Biochemist: The target is subunit F of ATP synthase from Bacillota.

Target sequence: MKSLIISRSMDILTWLRLAGVEGFFCRNSDELKRNFKNCKDDETLGIIILTESDFKEIEEDVIKVKLSKKLPLVVTIPDKGGLKDKDFILKYVKESVGVKIS

Starting nanobody, numbered sequentially along the chain: QLQLVESGGGLVQPGGSLRLSCEASGFTVSNYYNGWYRQAPGKQRELVAFIYISGSTIYADSVKGRFTISRDNAKNTVYLQMNSLRPEDTAIYYCATYGPPGPIFAELEEYWGKGTPVTVSS

Predicted complex (target, then binder):
């Protein structure tokens, strides 16, 4: 299974792509919501990563998925400050779903 | 320790009203997501009403317009106002609370009450 970040933030996408995490850039809230709804039902995904800001924007849809306790897991990470600890975020994702990052 | 205690259940006639209360201790209800669930005999537990940290609410289709979820921060209590009750609303009603365990998380921590029975019959 693989991990995917969906975000309106190109900065966080760039950070995670450098660490081998595939991402989709969303231009606005409508694209964010649409991409999330498509990805939550994607059987190839183990993890969807959202920033705190993106999570809050589509909170209702995300909370429904988190409460379902089904894969994919939706991992919420901090905005700007969390990027200083990208190794920790990658380790957390790796340990939680068994995603291998080279 | 975090605890939830439901009250306000009982026997009521069709068309009647009840207000369920869920008193929380060990945390502040407005900092969490809160929900009411119900389980009728032989059926799976189902969501009845949910209130987000933002204050937004959602309801099961079967109870829309009849039930209202709310919070009273001074009493640290979540309510379910149930109006126009029907026999099919008969169930054990459970209060649930969900919150993030930290700044990086996949799953919400969840807490449940023991339930309060509601019977709607003539």
């Amino acid at each position: 299974m693989k991990s995917l970040i969906i975000s309106r933030s190109m900065d966080i996408l760039t950070w995670l792509r450098l660490a081998g995490v595939e991402g989709f850039f969303c231009r606005n809230s409508d694209e964010l919501k649409r991409n999330f709804k498509n990805c939550k039902d994607d059987e190839t995904l183990g993890i969807i990563i959202l920033t705190e800001s993106d999570f809050k924007e589509i909170e209702e849809d995300v909370i429904k998925v988190k409460l379902s306790k089904k894969l994919p897991l939706v991992v919420t990470i901090p905005d700007k400050g969390g990027l200083k600890d990208k190794d920790f975020i990658l380790k957390y994702v790796k340990e939680s779903v068994g995603v291998k990052i080279s | 320790q975090l605890q939830l205690v439901e009250s306000g259940g009982g026997l009521v006639q069709p068309g009647g009203s009840l207000r369920l209360s869920c008193e929380a201790s060990g945390f502040t209800v407005s900092n969490y997501y809160n929900g009411w669930y119900r389980q009728a005999p032989g059926k799976q537990r189902e969501l009845v009403a949910f209130i987000y940290i933002s204050g937004s609410t959602i309801y099961a289709d079967s109870v829309k317009g009849r039930f209202t979820i709310s919070r009273d921060n001074a009493k640290n209590t979540v309510y379910l106002q149930m109006n126009s009750l029907r026999p099919e609303d008969t169930a054990i009603y459970y209060c649930a609370t969900y919150g993030p365990p930290g700044p990086i998380f996949a799953e919400l921590e969840e807490y449940w009450g023991k339930g309060t029975p509601v019977t709607v019959s003539s």

Structural biologist: All the structures and binding effects we discuss are computed, not measured.

Biochemist: What happens with F50H and Y98A in the nanobody?

Structural biologist: Binder Phe50 in CDR2 rests against target Ile63 and Leu67, and binder Tyr98 in CDR3 also meets Leu67. The mutant ranks worse and has no reliable docked position. A more polar ring and a methyl group probably cover this hydrophobic helix face poorly, though their effects can't be separated.

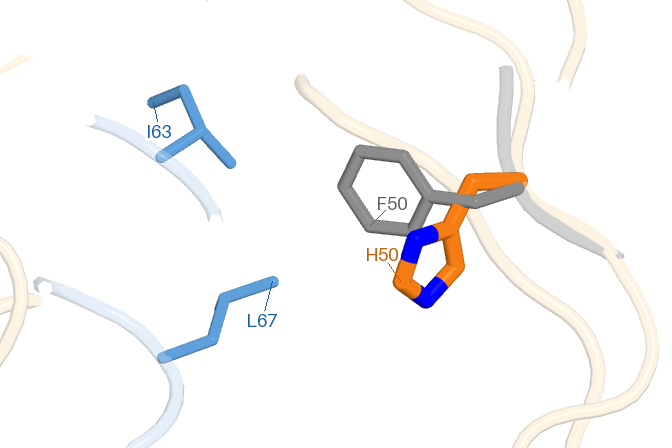
F50H overlaid on the parent's pose near target Ile63 and Leu67, with the old side chain gray, the new one orange and target residues blue. Each close-up shows one of several predicted models, with close polar atoms joined by dashes; the text goes by what most predictions agree on, which may be fewer bonds.

Biochemist: How about Y33H, A106Y and E110V?

Structural biologist: Binder Tyr33 in CDR1 hydrogen-bonds to target Glu59 and touches Ile63. In CDR3, Ala106 touches target Leu73 and makes backbone hydrogen bonds with Lys66 and Tyr92, while Glu110 forms a salt bridge with target Lys69. Predicted affinity falls, and the binder's placement becomes uncertain. Valine cannot keep that salt bridge, and tyrosine may crowd the alanine's site.

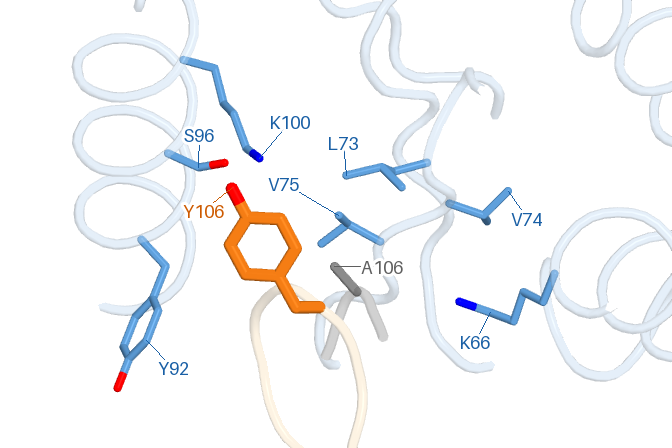
A106Y among target Lys66, Leu73, Val74, Val75 and Tyr92.

Biochemist: And F105Q alone?

Structural biologist: Phe105 in CDR3 lies against target Lys66 and Thr76, with a backbone-to-backbone hydrogen bond to Thr76. The ranking is essentially unchanged, so the parent sequence stays. Glutamine trades those contacts for a backbone hydrogen bond with Lys66. Binder Pro101 gains target Phe55 and Lys66, while binder Ile104 leaves target Pro78 and adds a backbone hydrogen bond with Tyr92. Gains and losses seem to cancel.

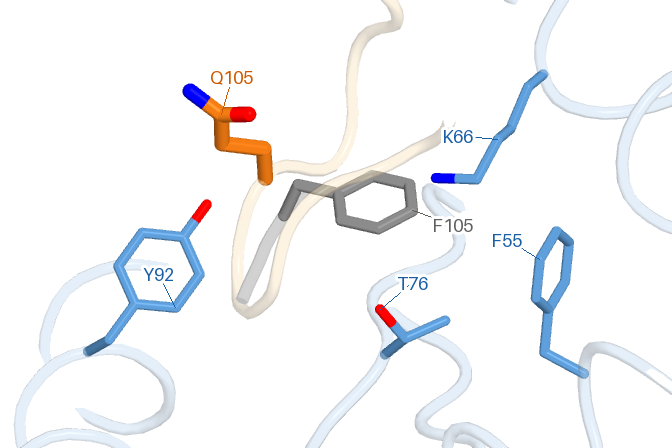
F105Q with target Phe55, Lys66, Thr76 and Tyr92.

Biochemist: What does F105M do?

Structural biologist: It removes the same ring from target Lys66 and Thr76, and the modelled interface deteriorates. No dependable complex emerges, so contacts can't explain why methionine fares worse than glutamine. Hydrophobicity alone seems insufficient here.

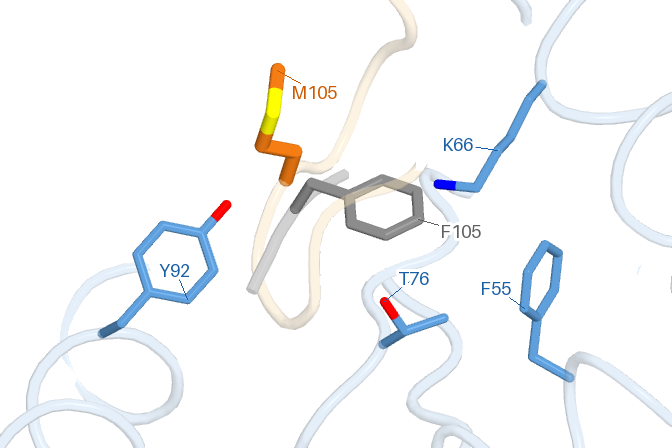
F105M beside target Phe55, Lys66, Thr76 and Tyr92.

Biochemist: What about Y52A in CDR2?

Structural biologist: Binder Tyr52 leans on target Glu60 and Ile63. With alanine, the design ranks worse and cannot be placed with confidence. Since this is a single mutation, it suggests that the large side chain supplies useful coverage of the helix.

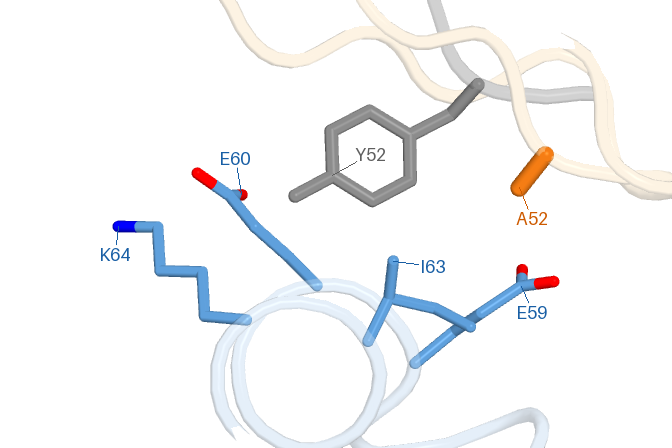
Y52A facing target Glu59, Glu60, Ile63 and Lys64.

Biochemist: And A106W by itself?

Structural biologist: Binder Ala106 sits against target Leu73, with backbone hydrogen bonds to Lys66 and Tyr92. Predicted affinity falls, leaving no trustworthy binding mode. Tryptophan is probably too bulky where the loop approaches the target so closely.

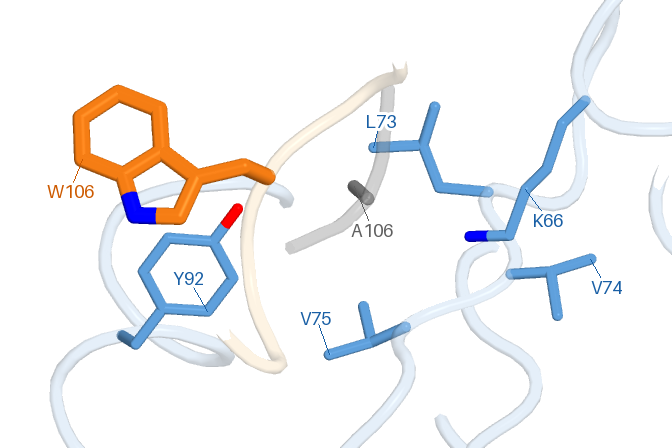
A106W overlaid on the parent's pose, with target Lys66, Leu73 and Tyr92.

Biochemist: Suppose Y33A, S56G and E110Y come together?

Structural biologist: Binder Tyr33 contacts target Glu59 and Ile63, Ser56 grazes target Glu60, and Glu110 pairs with target Lys69. This mutant ranks worse, and its docking is unresolved. Losing both the tyrosine's contacts and the glutamate's charge is a plausible cause.

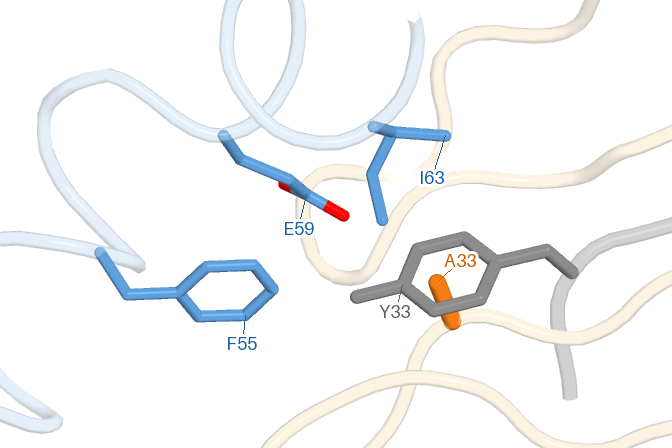
Y33A near target Phe55, Glu59 and Ile63.

Biochemist: How do Y52F, S56I and P103T fare?

Structural biologist: Binder Tyr52 covers target Glu60 and Ile63, Ser56 just reaches Glu60, and Pro103 brushes target Thr76, Ile77 and Pro78. The modelled interface deteriorates, with no clear placement. Removing two hydroxyls near an acidic residue could hurt, as could loosening CDR3 by replacing a proline.

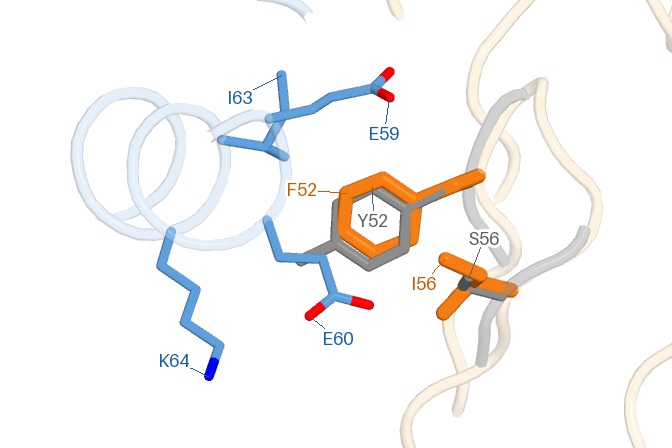
Y52F and S56I with target Glu59, Glu60, Ile63 and Lys64.

Biochemist: What about Y52D, F105L and L108E?

Structural biologist: Binder Tyr52 meets target Glu60 and Ile63, Phe105 meets target Lys66 and Thr76, and Leu108 lightly touches target Ile63, Lys66 and Leu67. Predicted affinity falls, and the geometry is too uncertain to read. Aspartate may repel Glu60, while glutamate would put a charge beside hydrophobic side chains.

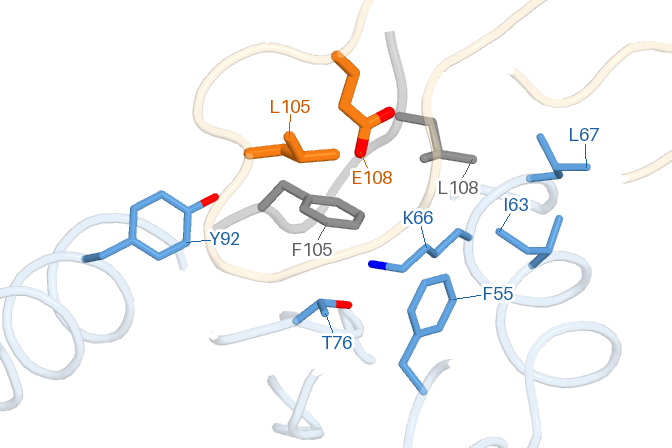
F105L and L108E overlaid on the parent's pose, near target Ile63, Lys66, Leu67 and Thr76.

Biochemist: And F50L, Y52F and I104L?

Structural biologist: The binder's two rings cover target Glu60, Ile63 and Leu67, while Ile104 nestles among target Ile77, Pro78, Phe88, Ile89 and Tyr92. The combination ranks worse and yields no convincing complex. All the replacements are hydrophobic, so shape or the lost hydroxyl may matter, but no single mutation can be blamed.

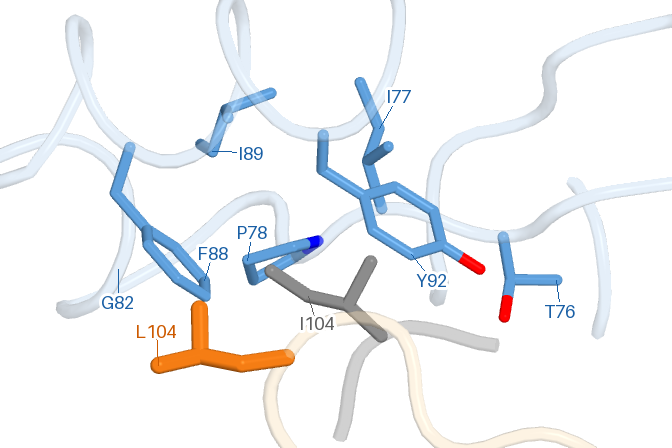
I104L among target Ile77, Pro78, Phe88, Ile89 and Tyr92.

Biochemist: What comes of Y98V, I104N and A106L?

Structural biologist: Binder Tyr98 touches target Leu67, Ile104 occupies that hydrophobic patch around target Ile89, and Ala106 adjoins target Leu73. The modelled interface deteriorates, without a settled arrangement. Valine may fall short, asparagine may be too polar, and leucine may be too large.

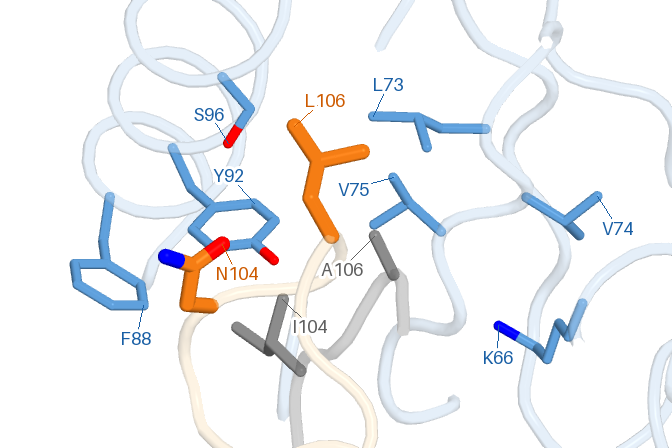
I104N and A106L overlaid on the parent's pose, with target Lys66, Leu73, Phe88 and Tyr92.

Biochemist: How about S54R, I58D and I104L?

Structural biologist: Binder Ser54 grazes target Glu59, Ile58 has no consistent partner, and Ile104 sits in the same hydrophobic patch. Predicted affinity rises, and this mutant becomes the parent sequence. Arg54 forms a salt bridge with Glu59, and Asp58 forms one with target Lys64, despite lying near the like-charged Glu60. Leu104 rests on target Tyr92 and makes a backbone hydrogen bond with it.

Elsewhere in CDR3, Pro101 gains target Phe55, Gly102 gains a backbone hydrogen bond with target Thr76, and Phe105 loses its contacts. The new charge pairs may drive the gain, but the loop changes could contribute too.

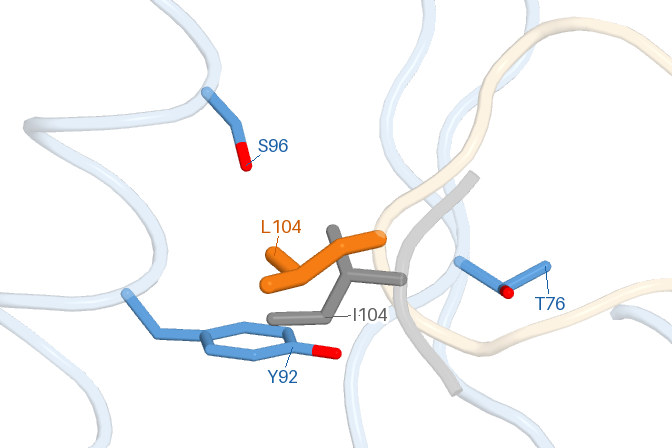
I104L with target Thr76, Tyr92 and Ser96, the earlier binder overlaid on the mutant's pose.

Biochemist: What does F105Q do in this background?

Structural biologist: Binder Phe105 now has no lasting contact with the target. The mutant ranks far better and is carried forward as the parent sequence. Gln105 makes a backbone hydrogen bond with target Lys66, binder Pro101 also reaches Lys66, and binder Leu104 bonds backbone to backbone with target Thr76. Earlier, glutamine came at the cost of the phenylalanine's contacts. Here those are already gone, which may explain the different result.

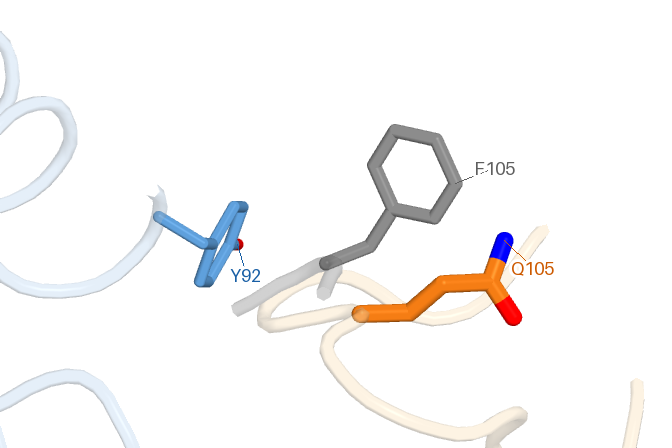
F105Q beside target Tyr92.

Biochemist: And Y32R with G99P?

Structural biologist: Neither Tyr32 in CDR1 nor Gly99 in CDR3 steadily touches the target. The modelled interface improves, so both mutations join the parent sequence. The new residues make no steady contact either. Binder Leu108 now settles against target Leu67, and Asp58 is no longer close to target Glu60, though Leu104 loses its hydrogen bond with target Tyr92. The effect looks indirect. Proline might stiffen the loop, but its share can't be separated from arginine's.

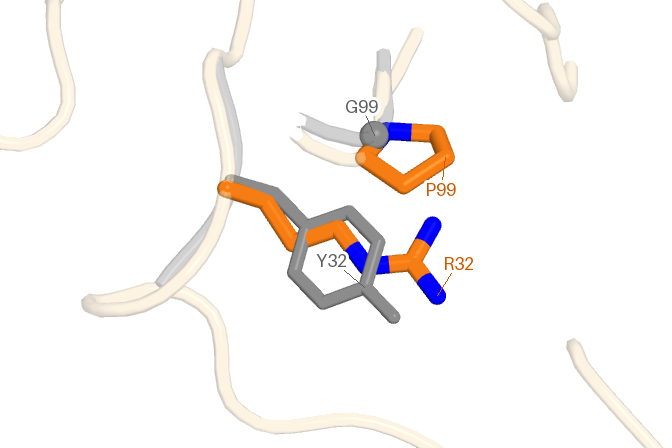
Y32R and G99P, with no target residue near enough to draw.

Biochemist: What happens with Y33W and R54Y?

Structural biologist: Binder Tyr33 hydrogen-bonds to target Glu59 and touches Ile63, while Arg54 by now only skims target Lys56 and Glu59. Predicted affinity falls sharply. Trp33 keeps a hydrogen bond to Glu59 and contacts target Phe55, Ile63 and Lys66, and Tyr54 meets target Phe55, Lys56 and Glu59. But the binder shifts: its Tyr52 and Ile53 gain contacts, while Phe50 leaves target Leu67, Pro101 leaves Lys66, and Asp58 loses its salt bridge. The added rings seem to win local contacts at the expense of the wider fit.

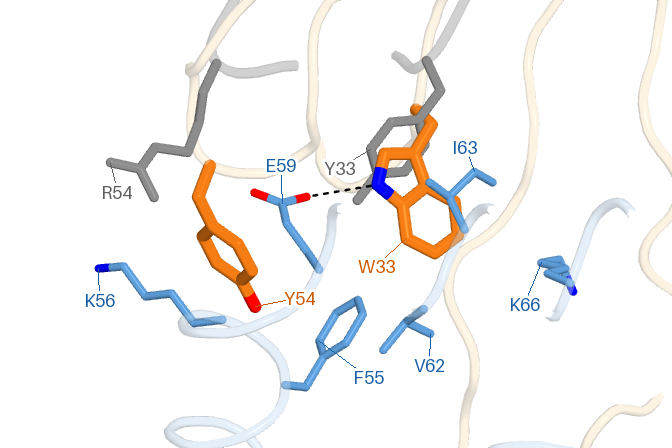
Y33W and R54Y with target Phe55, Lys56, Glu59, Ile63 and Lys66.

Biochemist: How do Y52N, I53T and L108K fare?

Structural biologist: Binder Tyr52 covers target Glu60 and Ile63, Ile53 brushes target Glu59, and Leu108 lies across target Ile63, Lys66 and Leu67. This mutant ranks far worse, with no credible docking. It probably strips nonpolar cover from Ile63 on two sides.

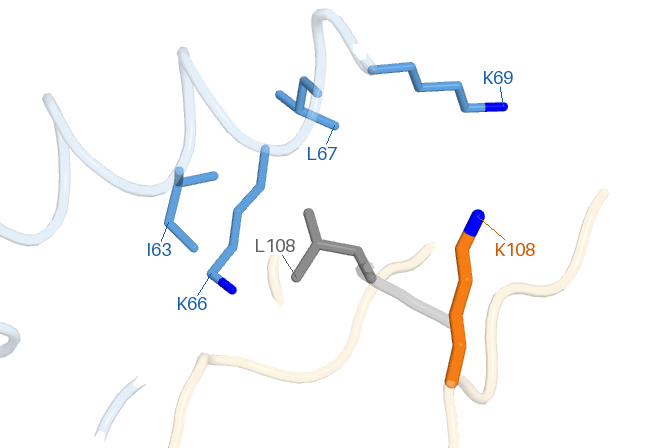
L108K overlaid on the parent's pose, near target Ile63, Lys66, Leu67 and Lys69.

Biochemist: And L108K alone?

Structural biologist: That replaces just the leucine against target Ile63, Lys66 and Leu67. The modelled interface deteriorates greatly. Lys108 finds no stable partner, binder Pro101 and Gln105 lose their contacts with Lys66, and Leu104 loses its backbone bond to target Thr76. A positive charge probably suits neither the hydrophobic surface nor the nearby lysines, and the leucine appears to brace the loop.

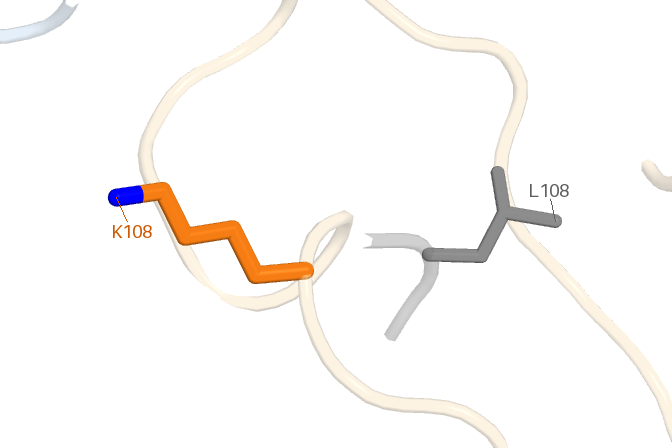
L108K, the parent overlaid on the mutant's pose, with no target residue near enough to draw.

Biochemist: What about Y33A, R54W and A106I?

Structural biologist: Binder Tyr33 engages target Glu59 and Ile63, Arg54 skims target Lys56 and Glu59, and Ala106 contacts target Lys66 and Leu73. Predicted affinity falls steeply, and the binder has no well-defined position. Losing the tyrosine and crowding position 106 would fit the earlier mutants, although Trp54 may also contribute.

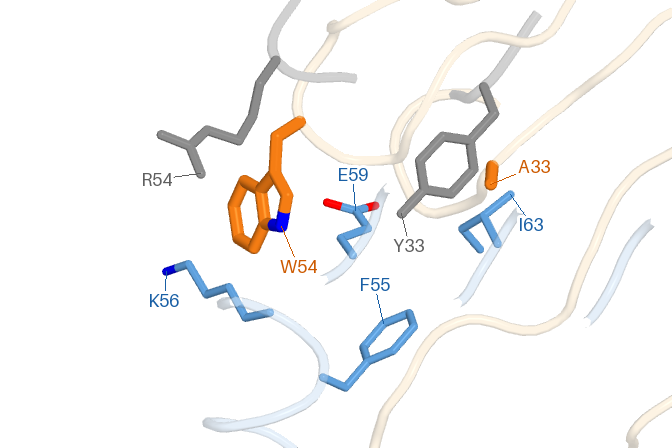
R54W and Y33A with target Phe55, Lys56, Glu59 and Ile63.

Biochemist: Which design ranks best overall?

Structural biologist: The one carrying Y32R, S54R, I58D, G99P, I104L and F105Q. It ranks far better than the start, and its interface is predicted with moderate confidence.

Final sequence: QLQLVESGGGLVQPGGSLRLSCEASGFTVSNRYNGWYRQAPGKQRELVAFIYIRGSTDYADSVKGRFTISRDNAKNTVYLQMNSLRPEDTAIYYCATYPPPGPLQAELEEYWGKGTPVTVSS

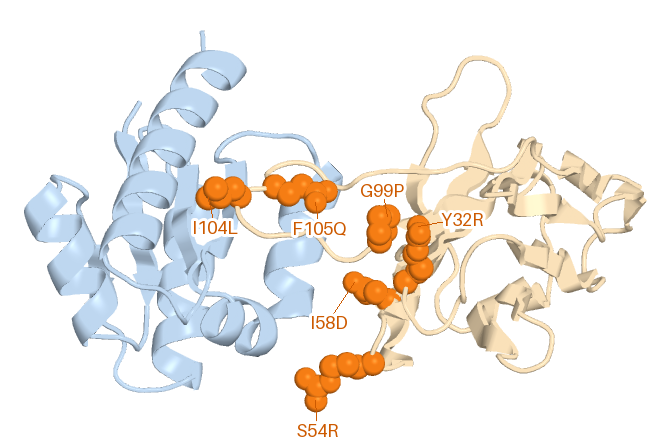
The whole final complex, with the target pale blue, the binder pale orange and side chains that differ from the start as orange spheres.

Biochemist: So what does this target want from a binder?

Structural biologist: The predictions favor hydrophobic cover over target Ile63 and Leu67, supplied by binder Tyr33, Phe50, Tyr52, Tyr98 and Leu108. Single mutations support Tyr52 and Leu108 most directly. Around that patch, they favor polar partners for the target's charges: binder Tyr33 for Glu59, Ser56 for Glu60, Asp58 for Lys64, and Glu110 for Lys69.

In CDR3, they favor Pro101 against target Phe55, Ile63 and Lys66, and Leu104 against target Ile89 and Tyr92. Backbone hydrogen bonds tie binder Gly102 and Leu104 to target Thr76, and binder Gln105 and Ala106 to target Lys66. Glutamine at 105 helps only in the background where the loop's contacts have already changed.

They argue against bulk at binder position 106, charge at 108, methionine at 105 and alanine at 52. Less certainly, since those mutations come in groups, they disfavor trimming the other aromatics over the helix, removing Glu110's charge, or placing tryptophan at 33 together with tyrosine at 54.